# Tuning an antibody against an AlpA family phage regulatory protein

The target is an AlpA family phage regulatory protein from Nitrobacteraceae, possibly just one domain of it: MSVANPEFLLPTEVEKITRLRDPTRQRMEKRGLFPRRIRISPHRFGWRCTEINAWVADPEGWAKRPGGR

The starting antibody Fv, with VH and VL each numbered sequentially, is: VH: QVQLVESGGVVVQPGGSLRLSCAASGFTFLFYFMHWVRQAPGKGLEWVSLIDMMSDIIHYSDSVKGRFTISRDNSKNSLYLQMNSLRTEDTALYYCAKLNMGLGGRQYFGAWGQGTLVTVSS VL: QSVLTQPPSASGTPGQRVTISCSGSSAIGSGSSINWYQHLPGTAPKLLIYSNDKRASGVPDRFSGSKSGTSASLAISGLQSEDEADYYCAARDRKGRMVFGGGTKLTVL

The two are predicted to dock like this:
């Protein structure tokens, strides 16, 4: 898990990768500028690892895609 | 192409104030952390300050904390550094730098300006 | 505080291989990403190496980076006169602040 790309990233993992705190990510998500969080269990939210990877590689391209995902 | 152009560097007396600007073009400014880095004459590069894309995370080096204020205006694609209580040791070429993000903490400065010179002397 | 230590100078003759070290246990751990910048007098700094060993676009393959334990190295093979410059290693700390080494002045003899 730690050396592979997991399917989902937790908020703390996304903060380590992006250096953005959750309120900032939330503001950007609402504007379609950051991958949307999803519910992964009854009490937990996360992000698809593939979407976070796509965003960090090219946030401009990510935001211009239809649907902003 | 990505461009960063600093301006506002002049000669100023100790205790004075100065505001530097950095105009960004060729990329979507709002997506990137921006940094100031300086180089005093005969010295190495010294990181000064950073600001995230929403001005939520701001950090300063200990040498400037309390005297300098970083800010940005995303509608104008501009980064600023307000420098107060200037000292002779603040004399340096000040660079604006764009932080690129990458997987696994692959953060690096992918673009730099040519710098603007601040001279603090009597 | 300089947590990244570089030799203040290095030298070589054209065609030789030169290495520049960068050390610092707290800044160069197993999870660290070390970058190298070239700074030619009168120009902006230029990214050479990111993520320890990845060359930036347009950087000749004679520049290479490596990291082992708490030490990182920039190697320049086939040294050329235009390589005369200052070289900085850099890493980010836990708050995302960039920490630069003290720099190495490379002289091509």
């Amino acid at each position: 898990m730690s050396v592979a790309n997991p399917e989902f990233l937790l908020p703390t993992e996304v903060e380590k990768i992006t250096r953005l705190r959750d309120p900032t990510r939330q503001r950007m998500e609402k504007r379609g500028l950051f991958p949307r969080r999803i519910r992964i269990s009854p009490h937990r939210f996360g992000w698809r690892c593939t979407e976070i990877n796509a965003w960090v590689a090219d946030p401009e391209g990510w935001a211009k895609r239809p649907g902003g995902r | 192409q990505v461009q960063l152009v600093e301006s506002g560097g002049v000669v100023v007396q100790p205790g004075g104030s100065l505001r530097l600007s950095c105009a960004a073009s060729g990329f979507t400014f709002l997506f990137y952390f921006m940094h100031w880095v300086r180089q005093a004459p005969g010295k190495g590069l010294e990181w000064v300050s950073l600001i995230d894309m929403m001005s939520d995370i701001i950090h300063y080096s200990d040498s400037v904390k309390g005297r300098f204020t970083i800010s940005r205006d995303n509608s104008k694609n501009s980064l600023y550094l307000q420098m107060n209580s200037l000292r002779t040791e603040d004399t340096a070429l000040y660079y604006c730098a764009k932080l690129n993000m990458g997987l696994g903490g692959r953060q690096y400065f992918g673009a730099w300006g040519q710098g603007t010179l601040v001279t603090v002397s009597s | 505080q300089s947590v990244l230590t570089q030799p203040p100078s290095a030298s070589g003759t054209p065609g030789q291989r030169v290495t520049i070290s960068c050390s610092g246990s707290s800044a160069i751990g197993s999870g660290s990403s070390i970058n190298w910048y070239q700074h030619l007098p009168g120009t902006a700094p230029k990214l050479l190496i990111y993520s320890n060993d990845k060359r930036a676009s347009g950087v000749p393959d004679r520049f290479s980076g490596s990291k082992s334990g708490t030490s990182a190295s920039l190697a320049i093979s086939g040294l050329q006169s235009e390589d005369e410059a200052d070289y900085y290693c850099a890493a980010r700390d836990r708050k995302g602040r960039m920490v630069f080494g003290g720099g190495t002045k490379l002289t091509v003899l």

All structures and binding outcomes here come from computer predictions, not from experiments.

1. What does VH T28D do in CDR-H1? It is predicted to strengthen binding greatly, and this variant becomes the parent. Threonine and aspartate both rest against the target's E60 and form a backbone hydrogen bond with it. Aspartate also puts a negative charge beside that glutamate, which is normally unfavorable, so the local contacts don't explain the gain. New contacts elsewhere may contribute: VH D52, M53 and D56 now lie against the target's L20, W55 and T24, respectively.

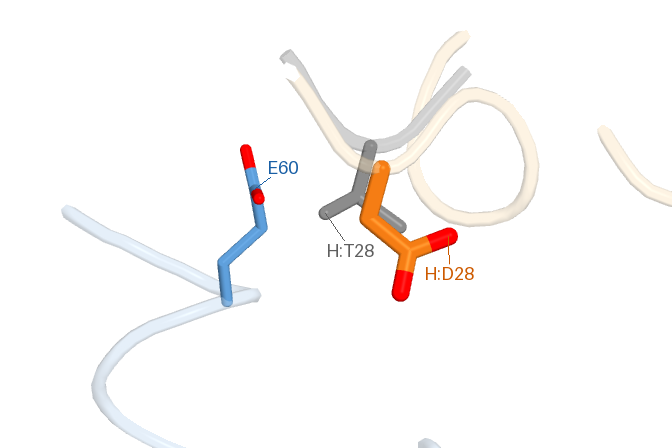
VH T28D beside the target's E60, with the old side chain in gray, the new one in orange and target residues in blue. Throughout, dashed lines are the polar contacts of just the one model drawn; the text counts only contacts that most of the models share.

2. How does VH Y32F fare in the same loop? Predicted binding is sharply reduced. The tyrosine sits against the target's P59 and E60 and hydrogen-bonds to E60. Phenylalanine keeps the ring contacts but has no hydroxyl, and the bond disappears. That is the likely cost, though VH M54 also loses touch with the target's R27.

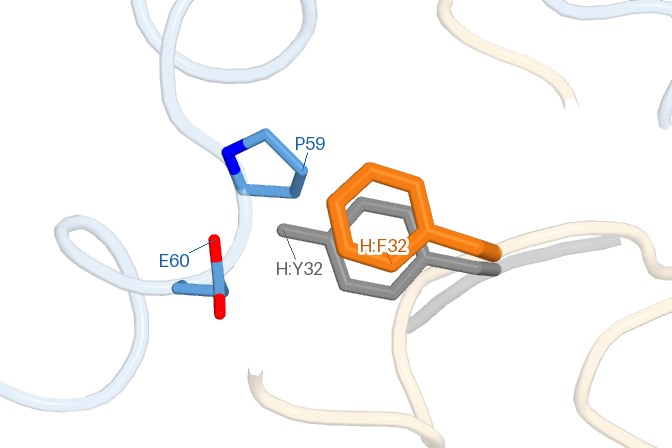
VH Y32F with the target's P59 and E60.

3. What happens with VH M101D in CDR-H3? The change is predicted to be very harmful. Methionine lies against the target's T18, W55 and V56, a largely nonpolar patch that suits a long, flexible, oily side chain. With aspartate, the prediction no longer places the residue reliably, so its contacts can't be described. A short, charged group that prefers water is probably a poor match for this surface.

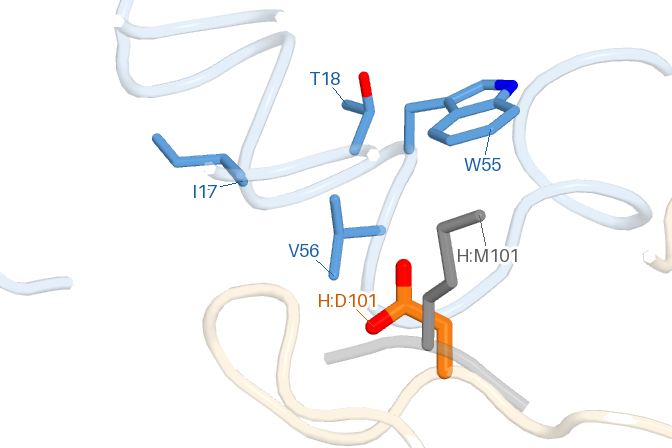
VH M101D with the target's I17, T18, W55 and V56.

4. What about VH I57T in CDR-H2? Predicted binding is improved, and the parent takes on the change. Isoleucine leans on the target's L20 and R21, whereas the smaller, more polar threonine only grazes R19, L20 and R21. Threonine may be more comfortable beside an arginine-rich loop, but no new interaction accounts for the gain.

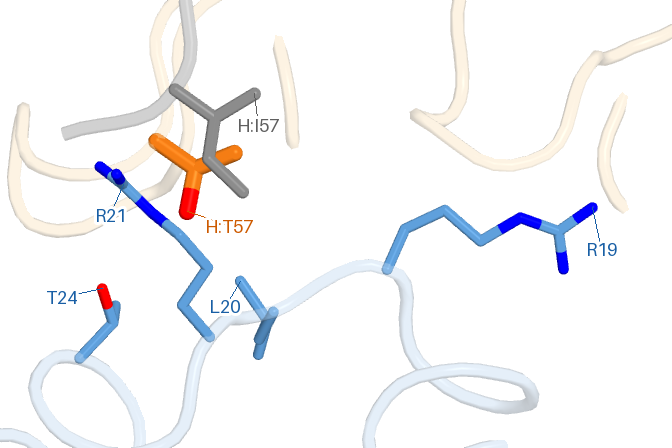
VH I57T with the target's R19, L20, R21 and T24.

5. How do VH M53F and VL D93S work together? The pair is predicted to weaken binding substantially. In CDR-H2, methionine contacts the target's M28 and W55, and phenylalanine reaches L20 as well. In CDR-L3, the aspartate's backbone hydrogen bond with the target's R19 gives way to a faint touch from serine. Meanwhile, VH F31 picks up the target's M28 and VH L30 lets go of its L33. The rigid ring may shift its neighbors, or the lost bond and negative charge near R19 may matter more. This variant can't separate the two.

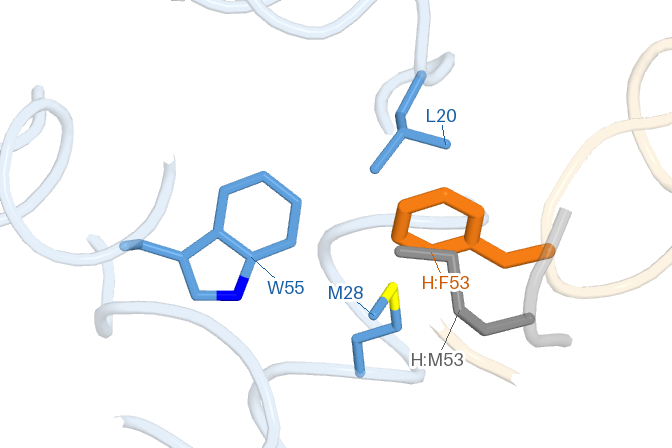
VH M53F with the target's L20, M28 and W55.

6. Does VH Q107I make a difference in CDR-H3? It is predicted to be harmful. Glutamine only brushes the target's V56, and isoleucine has no consistent contact with the target at all. So small a loss explains little. Perhaps a branched, hydrophobic residue suits the loop's shape or surroundings less well than a flexible, polar one.

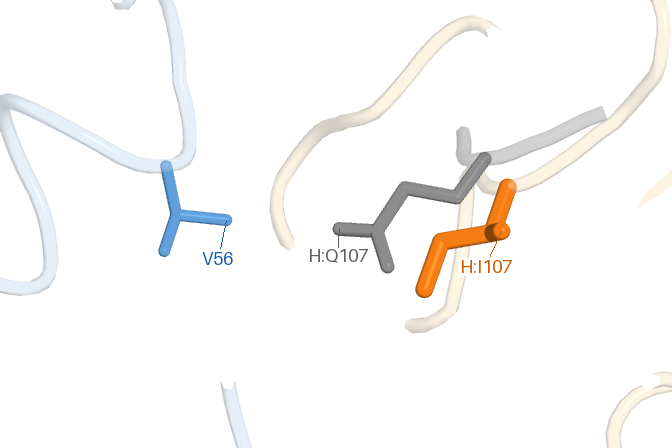
VH Q107I with the target's V56.

7. What comes of pairing VH F33R with VL D93K? Predicted binding falls steeply. In CDR-H1, phenylalanine lies against the target's R19 and L20. Arginine keeps the R19 contact and hydrogen-bonds to the target's backbone at T18 and R19, but it gives up L20, as does VH D52. The VL lysine loses the aspartate's backbone hydrogen bond with R19 and finds no lasting partner. Both changes add positive charge near a target arginine, which plausibly hurts, though neither can be blamed individually.

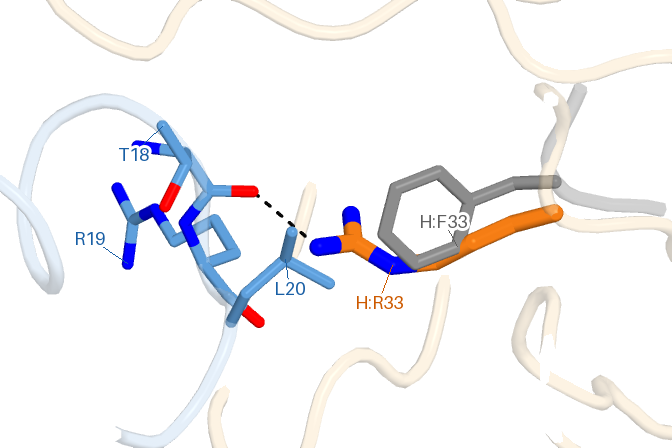
VH F33R with the target's T18, R19 and L20.

8. And VH D28L combined with VL R92F? Predicted binding is essentially unchanged, so the parent stays. In this comparison, VH D28 sits against the target's like-charged E60 and forms a salt bridge with its K64. Leucine drops both charge interactions, keeps the E60 contact and makes a backbone hydrogen bond there. In CDR-L3, phenylalanine removes a positive charge near the target's R19 but makes no stable contact. Elsewhere, VH Q107 gains a hydrogen bond to R19 and VH M101 loses the target's W55. These effects may cancel, or each may be small.

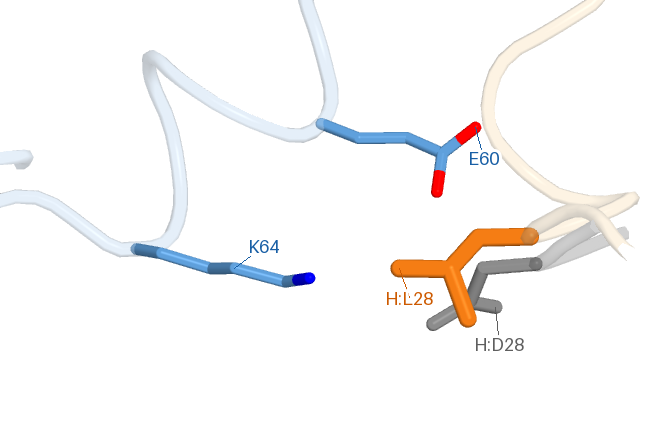
VH D28L with the target's E60 and K64.

9. What is the effect of VH G102A in CDR-H3? It is predicted to be helpful, and it is carried forward. Glycine forms a backbone-to-backbone hydrogen bond with the target's V56, while alanine just skims that residue. VH M101 also loses contact with the target's W55, so the contacts don't explain the improvement. Alanine allows fewer backbone conformations than glycine, and one possibility is that it steadies the loop.

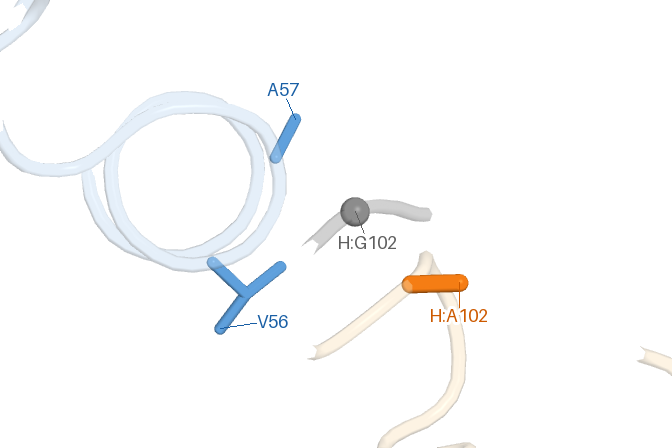
VH G102A with the target's V56 and A57.

10. How does VH F31Y play out in CDR-H1? It is predicted to weaken binding. Both rings nestle against the target's L33, P59, E60 and A63, so the list of partners offers no explanation. The added hydroxyl gains no hydrogen bond to the target, and it may be costly to fit a polar group into this mostly nonpolar spot.

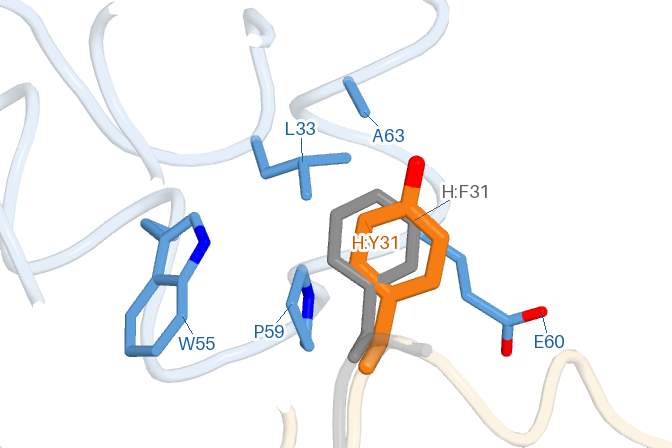
VH F31Y with the target's L33, W55, P59, E60 and A63.

11. What does VH M54L do in CDR-H2? It is predicted to be harmless but brings no gain, and the parent keeps methionine. That side chain stretches along a target helix, touching T24, R27 and M28. The shorter, branched leucine holds on to R27 and M28 but misses T24, which suggests that this particular contact is dispensable.

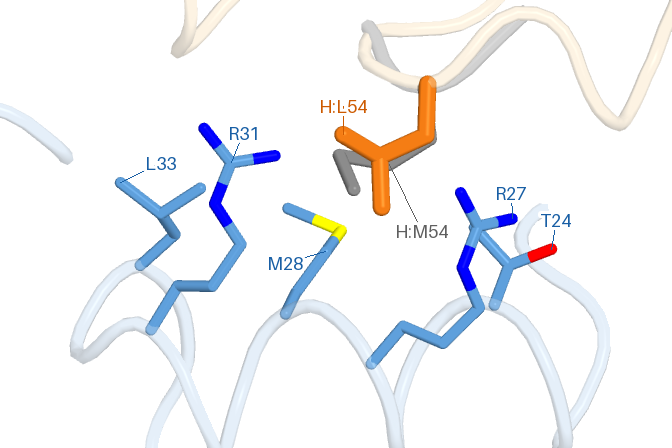
VH M54L with the target's T24, R27, M28, R31 and L33.

12. Does VL R92K matter in CDR-L3? Predicted binding stays about level, and the change is not kept. The arginine rests against the target's R19, bringing like charges together. Lysine gives up the direct contact but leaves a positive charge nearby, so any repulsion probably remains.

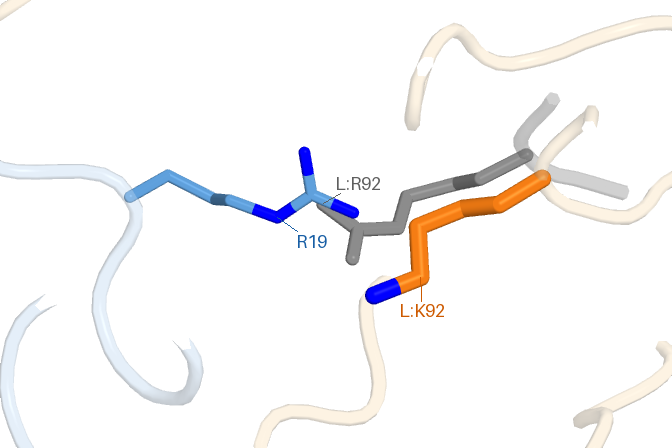
VL R92K with the target's R19.

13. What about VH D28N? Predicted binding hardly moves, and aspartate stays in the parent. Asparagine has a similar shape but no charge. It keeps the contact and backbone hydrogen bond with the target's E60 while removing the like-charge pairing. The charge therefore seems to have little net effect, and is unlikely to be the reason aspartate outperformed threonine.

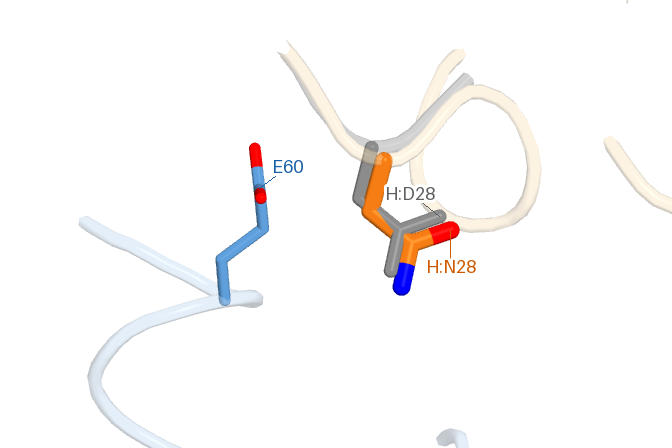
VH D28N with the target's E60.

14. How does VH Y32F fare now that the parent carries VH I57T and G102A? Predicted binding is again reduced, though less severely. Phenylalanine still lies against the target's P59 and E60 and again lacks tyrosine's hydrogen bond to E60. With no other contacts lost this time, the case for the hydroxyl is cleaner: it is a good donor for a glutamate carboxylate.

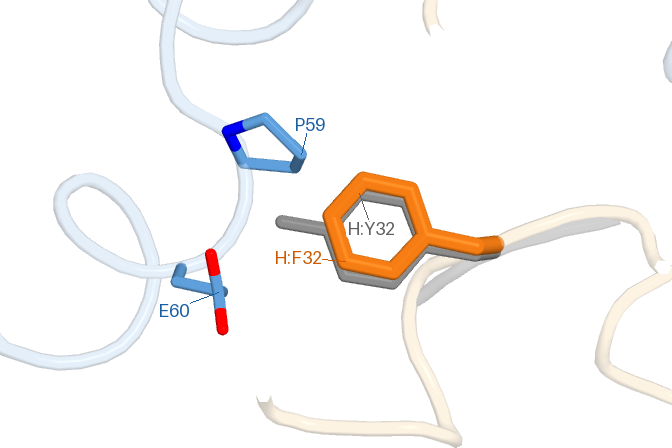
VH Y32F with the target's P59 and E60.

15. What happens when VH L30I joins VL R92S? Together they are predicted to strengthen binding, and both enter the parent. In CDR-H1, isoleucine keeps leucine's hydrophobic contact with the target's L33. In CDR-L3, a small, neutral serine replaces the arginine pressed against the target's R19, and only grazes it. Neighboring VL D93 regains a backbone hydrogen bond with R19. Relief of repulsion is plausible, but neither change was tested alone, and the VL R92F variant also removed this charge without a net gain.

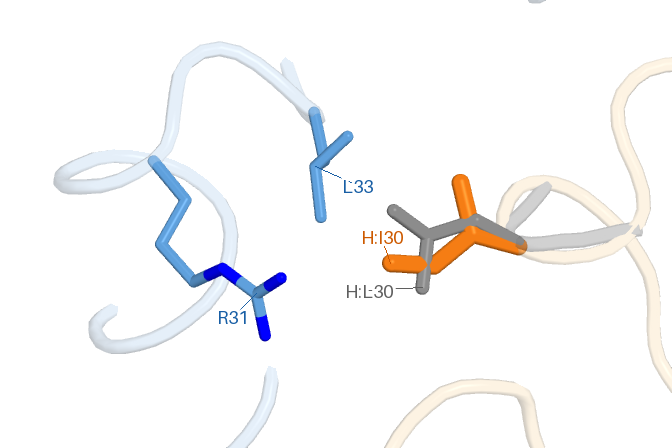
VH L30I with the target's R31 and L33.

16. What does VH M54L do on this parent? Predicted binding is unchanged, so methionine remains. As before, leucine keeps the target's R27 and M28 and gives up T24. Either hydrophobic side chain appears adequate along this helix.

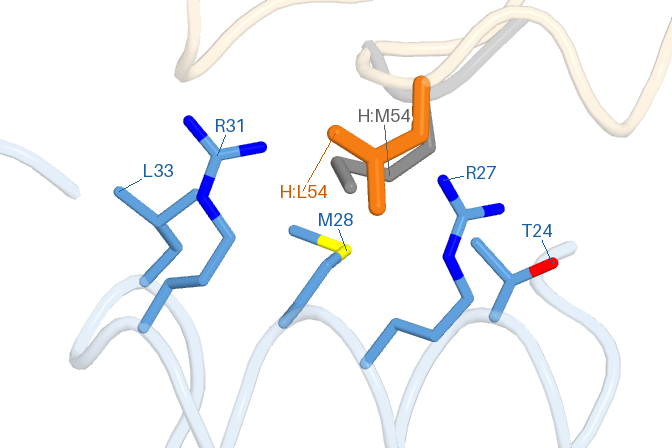
VH M54L with the target's T24, R27, M28, R31 and L33.

The best design overall is variant 15, which carries VH T28D, L30I, I57T and G102A plus VL R92S. Its interface is modelled with confidence, and its predicted binding is far better than that of the starting antibody.

Its sequence is: VH: QVQLVESGGVVVQPGGSLRLSCAASGFDFIFYFMHWVRQAPGKGLEWVSLIDMMSDTIHYSDSVKGRFTISRDNSKNSLYLQMNSLRTEDTALYYCAKLNMALGGRQYFGAWGQGTLVTVSS VL: QSVLTQPPSASGTPGQRVTISCSGSSAIGSGSSINWYQHLPGTAPKLLIYSNDKRASGVPDRFSGSKSGTSASLAISGLQSEDEADYYCAASDRKGRMVFGGGTKLTVL

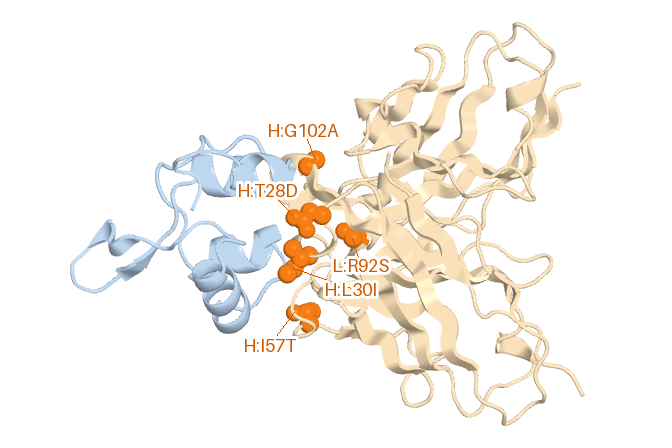
The whole final complex, with the target in pale blue, the binder in pale orange and the side chains that differ from the start as orange spheres.

So what does this target want from a binder? The predictions favor a largely hydrophobic contact surface with a few well-placed polar groups. VH F31 covers the target's L33, P59, E60 and A63, and VH Y32 supplies a hydroxyl for E60. VH M101 offers a nonpolar chain to the target's T18 and V56, while VH position 54 takes methionine or leucine against its R27 and M28. VH I30, F33, M53 and L103 fill out the surface, and VH D56 hydrogen-bonds to the target's T24 and forms a salt bridge with its R27, though none of these was tested alone.

Around that core, the predictions prefer aspartate or asparagine at VH 28, threonine at VH 57 and alanine at VH 102. The target's R19 is held through backbone hydrogen bonds with VH G105, VL D93 and VL R94. Keeping VL D93 beside a small, neutral residue at VL 92 looks favorable, on the evidence of paired changes only.

The predictions argue against aspartate at VH 101, adding a hydroxyl at VH 31, removing the one at VH 32, and isoleucine at VH 107. They also disfavor VH M53F with VL D93S, and the extra positive charge that VH F33R with VL D93K brings toward the target's R19.